Mutating a minibinder against the RCK domain of MthK

The starting design is a 76-residue helical minibinder set against the N-terminal RCK domain of MthK, a calcium-gated potassium channel from Methanothermobacter thermautotrophicus. All structures and effects on binding here are computed estimates, presumably sensible but never measured.

Target: SRHVVICGWSESTLECLRELRGSEVFVLAEDENVRKKVLRSGANFVHGDPTRVSDLEKANVRGARAVIVDLESDSETIHCILGIRKIDESVRIIAEAERYENIEQLRMAGADQVIS

Starting binder: MPKNRSSEVNREVKEHADRQVEAFAGPLEDVIDVELTDAQKQRAKERYEQYLLDLVDEQVPGGELEAVRELLERNR

Computed backbone of the complex, before any changes:
């Protein structure tokens, strides 16, 4: 089976993912409050910085069914996407933009879908 | 009353939850090449709605509508 990685945190996304059969969800983040939410939800928590390639590798982004990026700033989101693309050029990426002006930059960095 | 929430607060939380799930479901379906049934989406909406209602009860115990709206904006 194939897994899904969330870089950051999104409760609405997690609730959608719970409906998928055969997919495990891993959440990569540094925030203890996020860790508590992840553990309460039954998803798997991976402690790390989503903008570091080594931590993205620890979260197993290579060959993931999808990677969802929902970080506090568009700068962090771009960094995360670029890091994922260093690991896997084809993995599907959904990213959330904080500012609509940055949607094209997120796509250019490698996001397949951008939500604003 | 078993919560300090008005019917307007309940409605706004439900509408927010519905919008957020729908906004993500489409892109997710495209990316992973599956379709969520209406029942699956409804369950996701109901669980997210309940999460938000619990958050409102915890962080806005007085049930003030404008404070609830601000909480919802932070939980897009």
């Amino acid at each position: 089976s194939r897994h899904v990685v969330i870089c950051g945190w999104s409760e609405s996304t997690l609730e959608c993912l719970r409906e998928l059969r055969g997919s495990e969800v891993f959440v990569l983040a540094e925030d203890e409050n996020v860790r508590k939410k992840v553990l309460r939800s039954g998803a798997n928590f991976v402690h790390g910085d989503p903008t570091r390639v080594s931590d993205l590798e620890k979260a197993n982004v290579r060959g993931a069914r999808a990677v969802i990026v929902d970080l506090e700033s568009d700068s962090e989101t771009i960094h995360c996407i670029l890091g994922i693309r260093k690991i896997d050029e084809s993995v599907r990426i959904i990213a959330e933009a904080e500012r609509y002006e940055n949607i094209e930059q997120l796509r250019m960095a490698g996001a397949d879908q951008v939500i604003s | 009353m078993p919560k300090n929430r008005s019917s307007e607060v309940n409605r706004e939380v439900k509408e927010h939850a519905d919008r957020q799930v729908e906004a993500f479901a489409g892109p997710l379906e495209d990316v992973i090449d599956v379709e969520l049934t209406d029942a699956q989406k409804q369950r996701a909406k109901e669980r997210y709605e309940q999460y938000l209602l619990d958050l409102v009860d915890e962080q806005v115990p007085g049930g003030e509508l404008e404070a609830v709206r601000e909480l919802l904006e932070r939980n897009r």

The binder's first helix lays Phe24, Pro27, Leu28 and Val31 across a hydrophobic patch that includes target Leu17, Ile68, Ile94 and Ile115. Its second helix follows an acidic target helix, pairing binder Arg43 with target Glu19, and binder Arg47 with target Glu15 and Glu19. Each candidate mutates the incumbent, the best binder so far, and is compared with it.

1. Q: What comes of aspartate in place of loop residue Val34, which grazes target Leu20 and Arg65, and leucine in place of second-helix Tyr48, which rests on target Glu11 and Ser12? A: The modelled interface deteriorates. Asp34 forms a salt bridge with target Arg65 and Leu48 keeps the same partners, so losing the aromatic ring may be the cost.

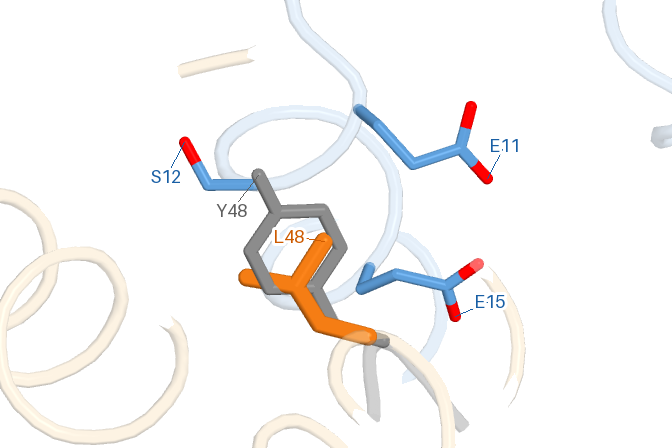
Leucine (new, orange) replaces Tyr48 (old, gray) beside target Glu11, Ser12 and Glu15 (blue). Each close-up shows one of several predicted models, with close polar atoms joined by dashes; the text follows the consensus of the predictions, so the two can differ.

2. Q: What about leucine in place of first-helix Ala23, which hardly reaches target Ile115? A: It is predicted to be damaging. Leucine makes little more contact, while binder Phe24 loses target Thr13, Ile68 and Ile94, suggesting a shifted helix.

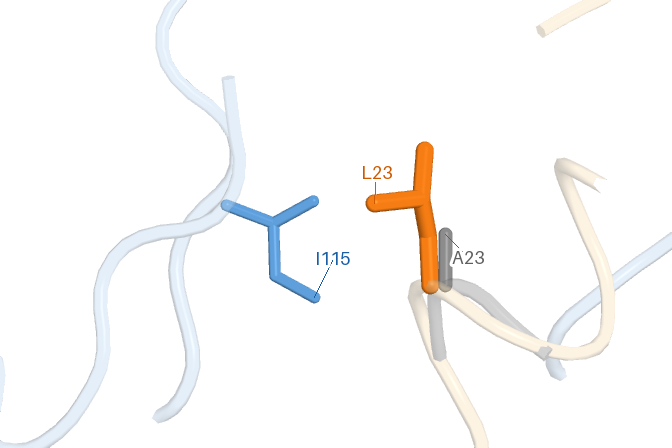
Leucine replaces Ala23 near target Ile115.

3. Q: What follows from tyrosine in place of Leu28, against target Leu17 and Ile94, and lysine in place of second-helix Gln40, hydrogen-bonded to target Glu19's backbone? A: The predicted damage is severe. The binder cannot be placed reliably; crowding of the patch or a lost hydrogen bond could be responsible.

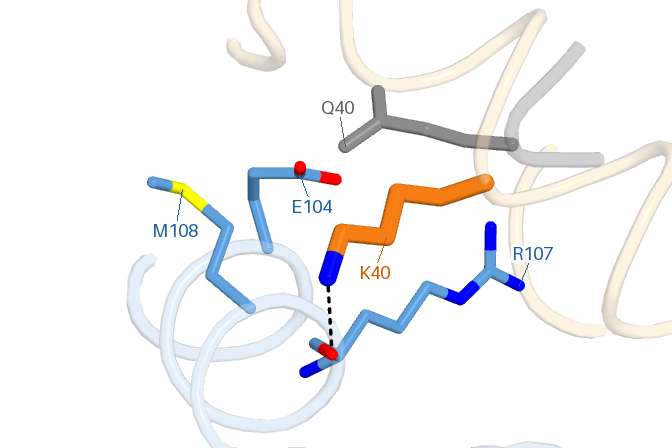
Lysine replaces Gln40 near target Glu104, Arg107 and Met108, with the old binder overlaid on the new pose.

4. Q: Binder Phe24 and Val31 both touch target Ile94, and binder Tyr48 touches target Glu11 and Ser12. What if histidine, phenylalanine and glutamine take their respective places? A: The modelled interface deteriorates sharply. No dependable pose emerges, and the blame cannot be divided.

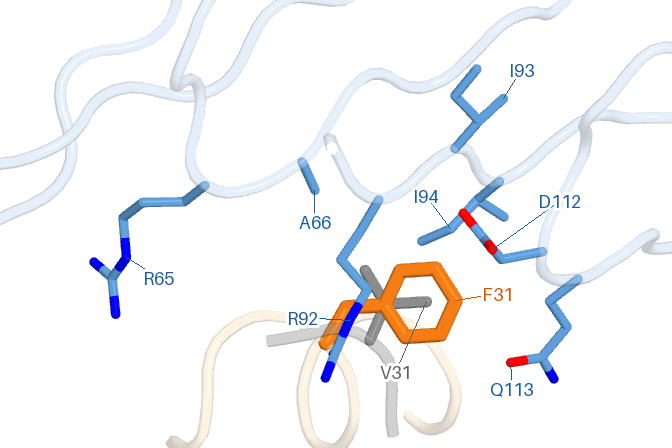
Phenylalanine replaces Val31, shown with target Arg92, Ile94 and Gln113.

5. Q: How about isoleucine in place of Ala23, near target Ile115, alanine in place of Pro27, on target Gln113 and Ile115, and phenylalanine in place of Tyr48, on target Glu11 and Ser12? A: The modelled interface improves, and all three carry forward. Ile23 now meets target Ile115, Ala27 touches target Ile94 and Ile115, and Phe48 keeps tyrosine's partners. Added hydrophobic contact and removing a proline from the helix may both help.

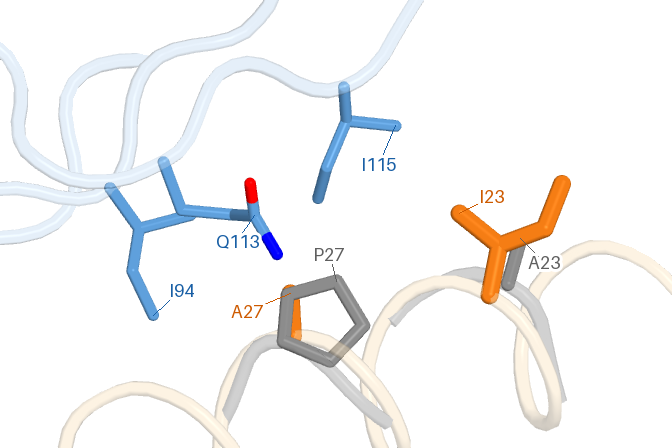
Alanine replaces Pro27 and isoleucine replaces Ala23 beside target Ile94, Gln113 and Ile115.

6. Q: What of methionine in place of Ile23, against target Ile115, and tyrosine in place of Phe48, against target Glu11 and Ser12? A: The pair is predicted to be damaging. Both keep their partners, so the cost may be indirect: binder Ala27 loses target Ile115, and binder Leu36 loses target Leu20.

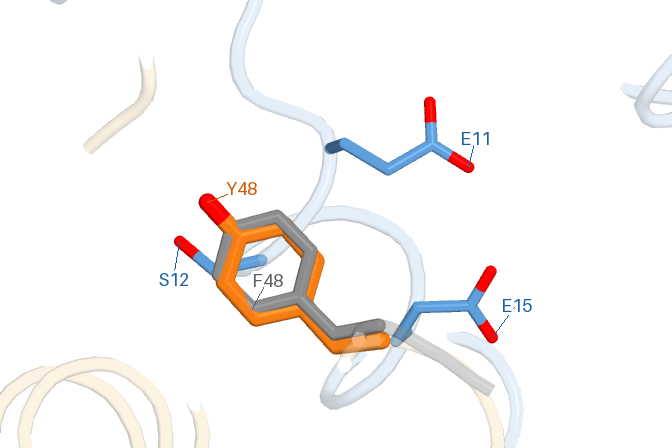
Tyrosine replaces Phe48 beside target Glu11, Ser12 and Glu15.

7. Q: What does leucine do in place of first-helix Ile32, which leans on target Arg65? A: It is predicted to be tolerated, and the incumbent stays. Leu32 adds contact with target Val4 and a backbone hydrogen bond to Arg65, perhaps offset by packing lost at binder Phe24.

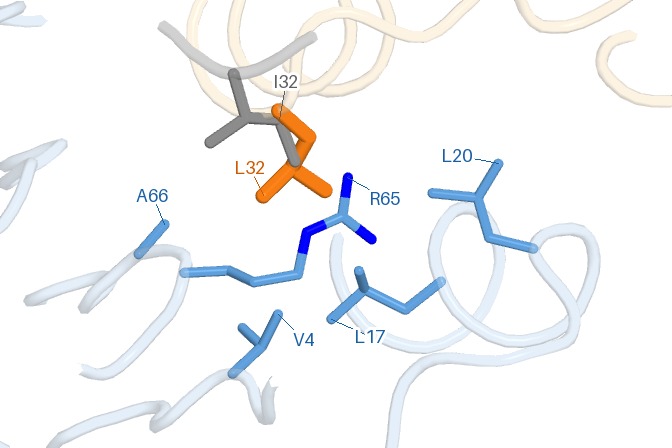
Leucine replaces Ile32 near target Val4, Leu20 and Arg65.

8. Q: What about isoleucine in place of Ala27, on target Ile94 and Ile115, and glutamine in place of second-helix Tyr51, which touches target Glu11 and hydrogen-bonds to target Lys37? A: This candidate is predicted to be advantageous and becomes the incumbent. Ile27 also reaches target Ile68, plausibly filling the patch better, while Gln51 hydrogen-bonds to target Glu15. Either could supply the gain.

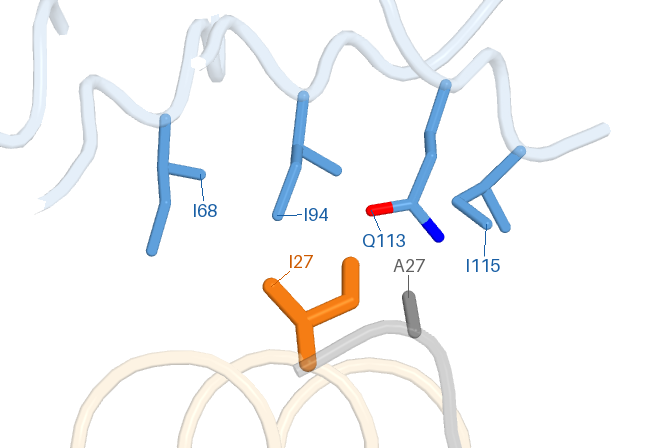
Isoleucine replaces Ala27 beside target Ile68, Ile94 and Ile115.

9. Q: How does tyrosine fare in place of Gln40, which touches target Glu19 and hydrogen-bonds to its backbone? A: The modelled interface deteriorates greatly. Tyrosine keeps the contact but loses the bond, suggesting that glutamine's amide has a reach and geometry the ring cannot match.

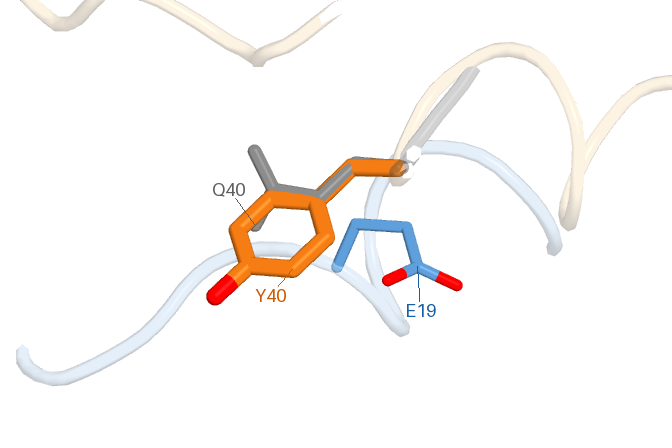
Tyrosine replaces Gln40 beside target Glu19.

10. Q: What comes of phenylalanine in place of loop residue Leu36, on target Glu19 and Leu20, and asparagine in place of Gln51, hydrogen-bonded to target Glu15? A: Slight damage is predicted. Phe36 adds target Cys16 and Asn51 switches its bond to target Glu11. Binder Leu28 loses target Cys16 and Leu20, possibly displaced by the ring.

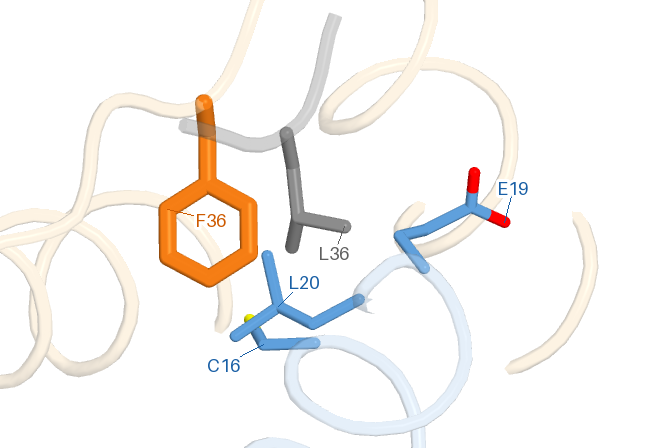
Phenylalanine replaces Leu36 beside target Cys16, Glu19 and Leu20.

11. Q: What about lysine in place of Phe24, now lying against target Thr13 and Asp70? A: The modelled interface improves, and lysine joins the incumbent. It touches target Thr13, hydrogen-bonds to target Ser12 and forms a salt bridge with target Glu96. This polar, acidic rim of the patch apparently suits a flexible, positive side chain.

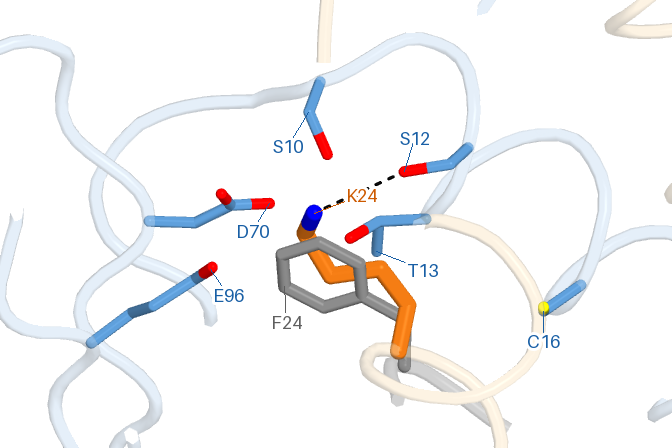
Lysine replaces Phe24 among target Ser12, Thr13, Asp70 and Glu96.

12. Q: What follows from lysine in place of Ala25, skimming target Cys16, phenylalanine in place of Ile32, contacting target Ser23 and Arg65, and asparagine in place of Arg43, salt-bridged to target Glu19? A: The set is predicted to be tolerated but is not kept. Lys25 stays peripheral, Phe32 adds target Val4, Leu20 and Val25, and Asn43 hydrogen-bonds to Glu19. Extra packing may balance the lost charge pair.

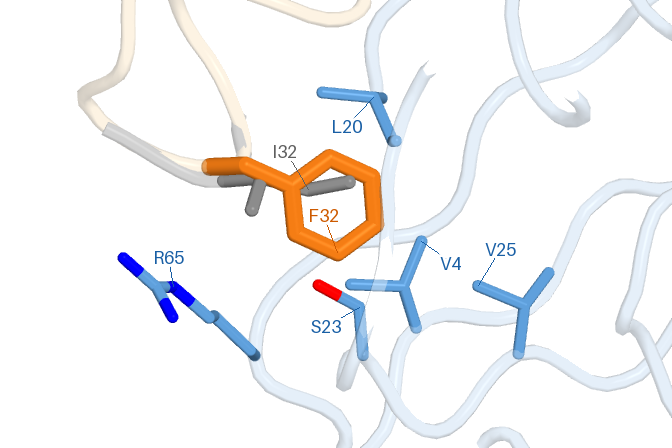
Phenylalanine replaces Ile32 among target Val4, Leu20, Ser23 and Val25.

13. Q: How about glutamate in place of Asp30, salt-bridged to target Arg92, leucine in place of Ile32, contacting target Ser23 and Arg65, and phenylalanine in place of Leu36, on target Glu19 and Leu20? A: The prediction is essentially unchanged, so the incumbent stands. Glu30 adds a hydrogen bond to target Gln113, Leu32 moves to target Val4 and Val25, and Phe36 adds target Cys16. Binder Leu28 again loses target Leu20, perhaps cancelling these gains.

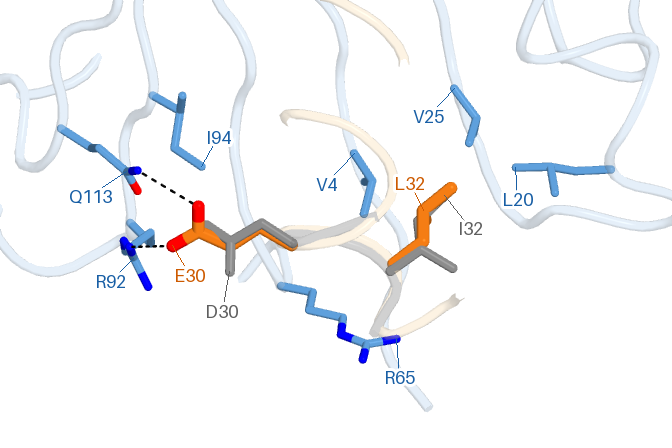
Leucine replaces Ile32 and glutamate replaces Asp30 near target Val4, Val25, Arg92 and Gln113.

14. Q: What of asparagine in place of Val21, grazing target Ser12 and Cys16, phenylalanine in place of Lys24, paired with target Glu96, and tryptophan in place of Leu28, against target Cys16, Leu17 and Leu20? A: The combination is predicted to be highly damaging. Its placement is uncertain. Phe24 was accommodated earlier, so tryptophan's bulk or asparagine's polarity probably contributes.

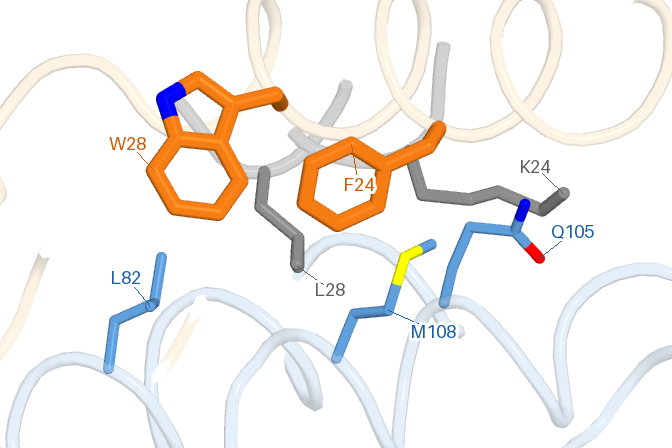
Phenylalanine replaces Lys24 and tryptophan replaces Leu28 near target Leu82, Gln105 and Met108, with the old binder overlaid on the new pose.

15. Q: What about tyrosine in place of Phe48, on target Glu11 and Ser12, and threonine in place of terminal Arg76, bonded to target Ser12, Leu71 and Glu96? A: The modelled interface holds level, and neither is adopted. Tyr48 keeps its partners and Thr76 retains only the backbone bonds to Ser12, suggesting that the arginine side chain is dispensable.

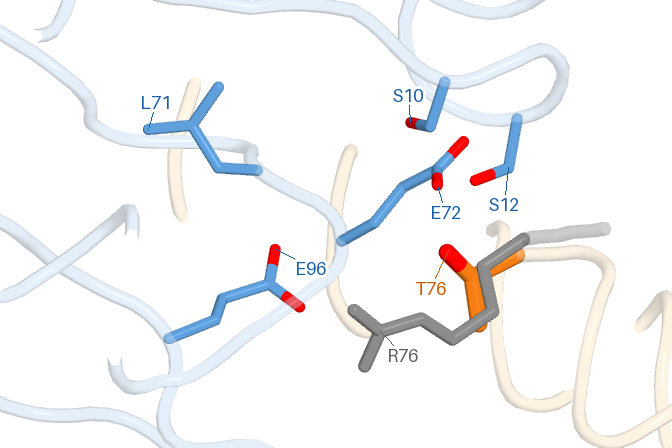
Threonine replaces Arg76 near target Ser12, Leu71 and Glu96.

16. Q: What comes of isoleucine in place of Ala25, near target Cys16, leucine in place of Ile27, on target Ile68, Ile94 and Ile115, and aspartate in place of Phe48, on target Glu11 and Ser12? A: The modelled interface deteriorates. Ile25 reaches Cys16, but Leu27 keeps only Ile115. Asp48 hydrogen-bonds to Ser12's backbone and leaves Glu11. Poorer packing and repulsion from the acidic helix are both plausible causes.

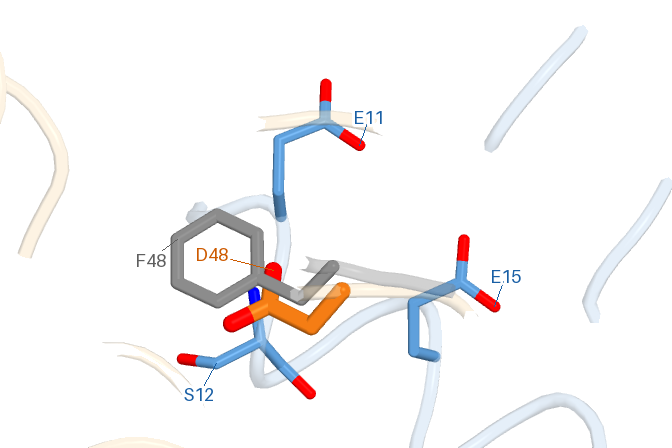
Aspartate replaces Phe48 beside target Glu11, Ser12 and Glu15.

17. Q: How does this incumbent respond to leucine in place of Ile32, which contacts target Ser23 and Arg65? A: The mutation is predicted to be neutral and is left behind. Leucine shifts to target Val4, Glu24 and Val25, apparently an even trade.

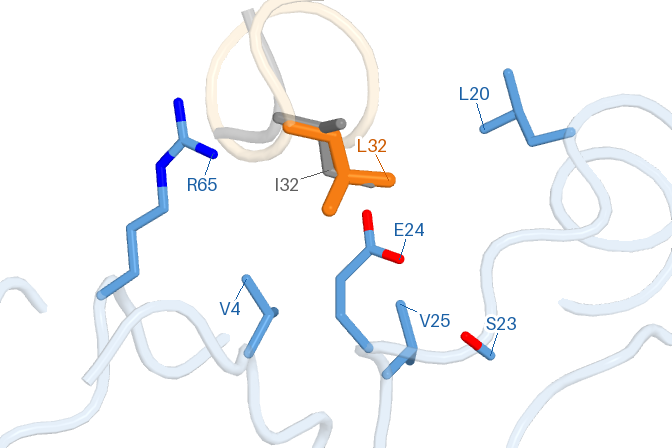
Leucine replaces Ile32 near target Val4, Glu24 and Val25.

18. Q: What about arginine in place of Gln20, grazing target Ser12 and Glu96, with asparagine in place of Met1 and alanine in place of Glu73, neither steadily touching the target? A: Together they are predicted to be damaging. Only Arg20 engages, forming a salt bridge with Glu96. Binder Ile27 and Leu28 lose hydrophobic contacts, which may outweigh it.

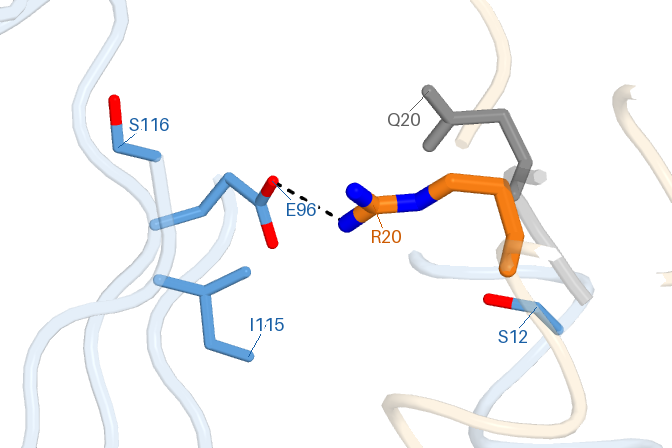
Arginine replaces Gln20 near target Ser12 and Glu96.

The best design is candidate 11, predicted to be far better than the start, with a confidently modelled interface. It carries Ile23, Lys24, Ile27, Phe48 and Gln51.

Final binder: MPKNRSSEVNREVKEHADRQVEIKAGILEDVIDVELTDAQKQRAKERFEQQLLDLVDEQVPGGELEAVRELLERNR

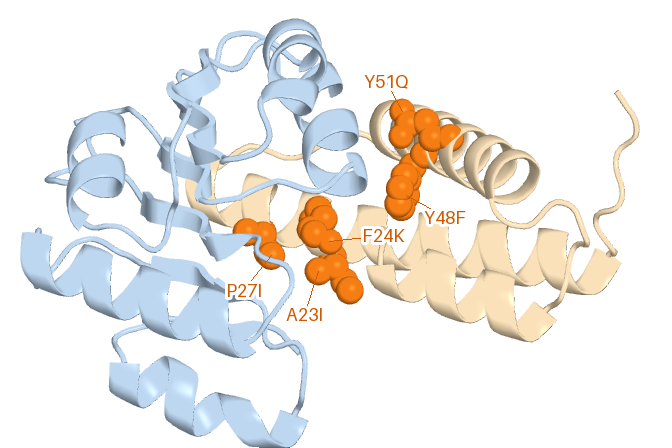
The final complex shows the target in pale blue, the binder in pale orange and the changed side chains as orange spheres.

The predictions favor aliphatic side chains at binder positions 27, 28 and 31, covering the target's hydrophobic strands and adjoining helix, with lysine at 24 reaching the acidic rim. On the binder's second helix, they favor Gln40 for its hydrogen bond to the target backbone, while Arg43 and Arg47 complement the target's glutamates. Binder Ile23, Ile27, Phe48 and Gln51 belong to favorable combinations, though none was tested alone. Position 32 accepts several hydrophobic shapes.

The predictions disfavor tyrosine at binder position 40 and leucine at 23. Less certainly, since other mutations accompanied them, they argue against aromatic rings at 28 or 31, non-aromatic residues at 48, and new salt bridges gained at the expense of central hydrophobic packing.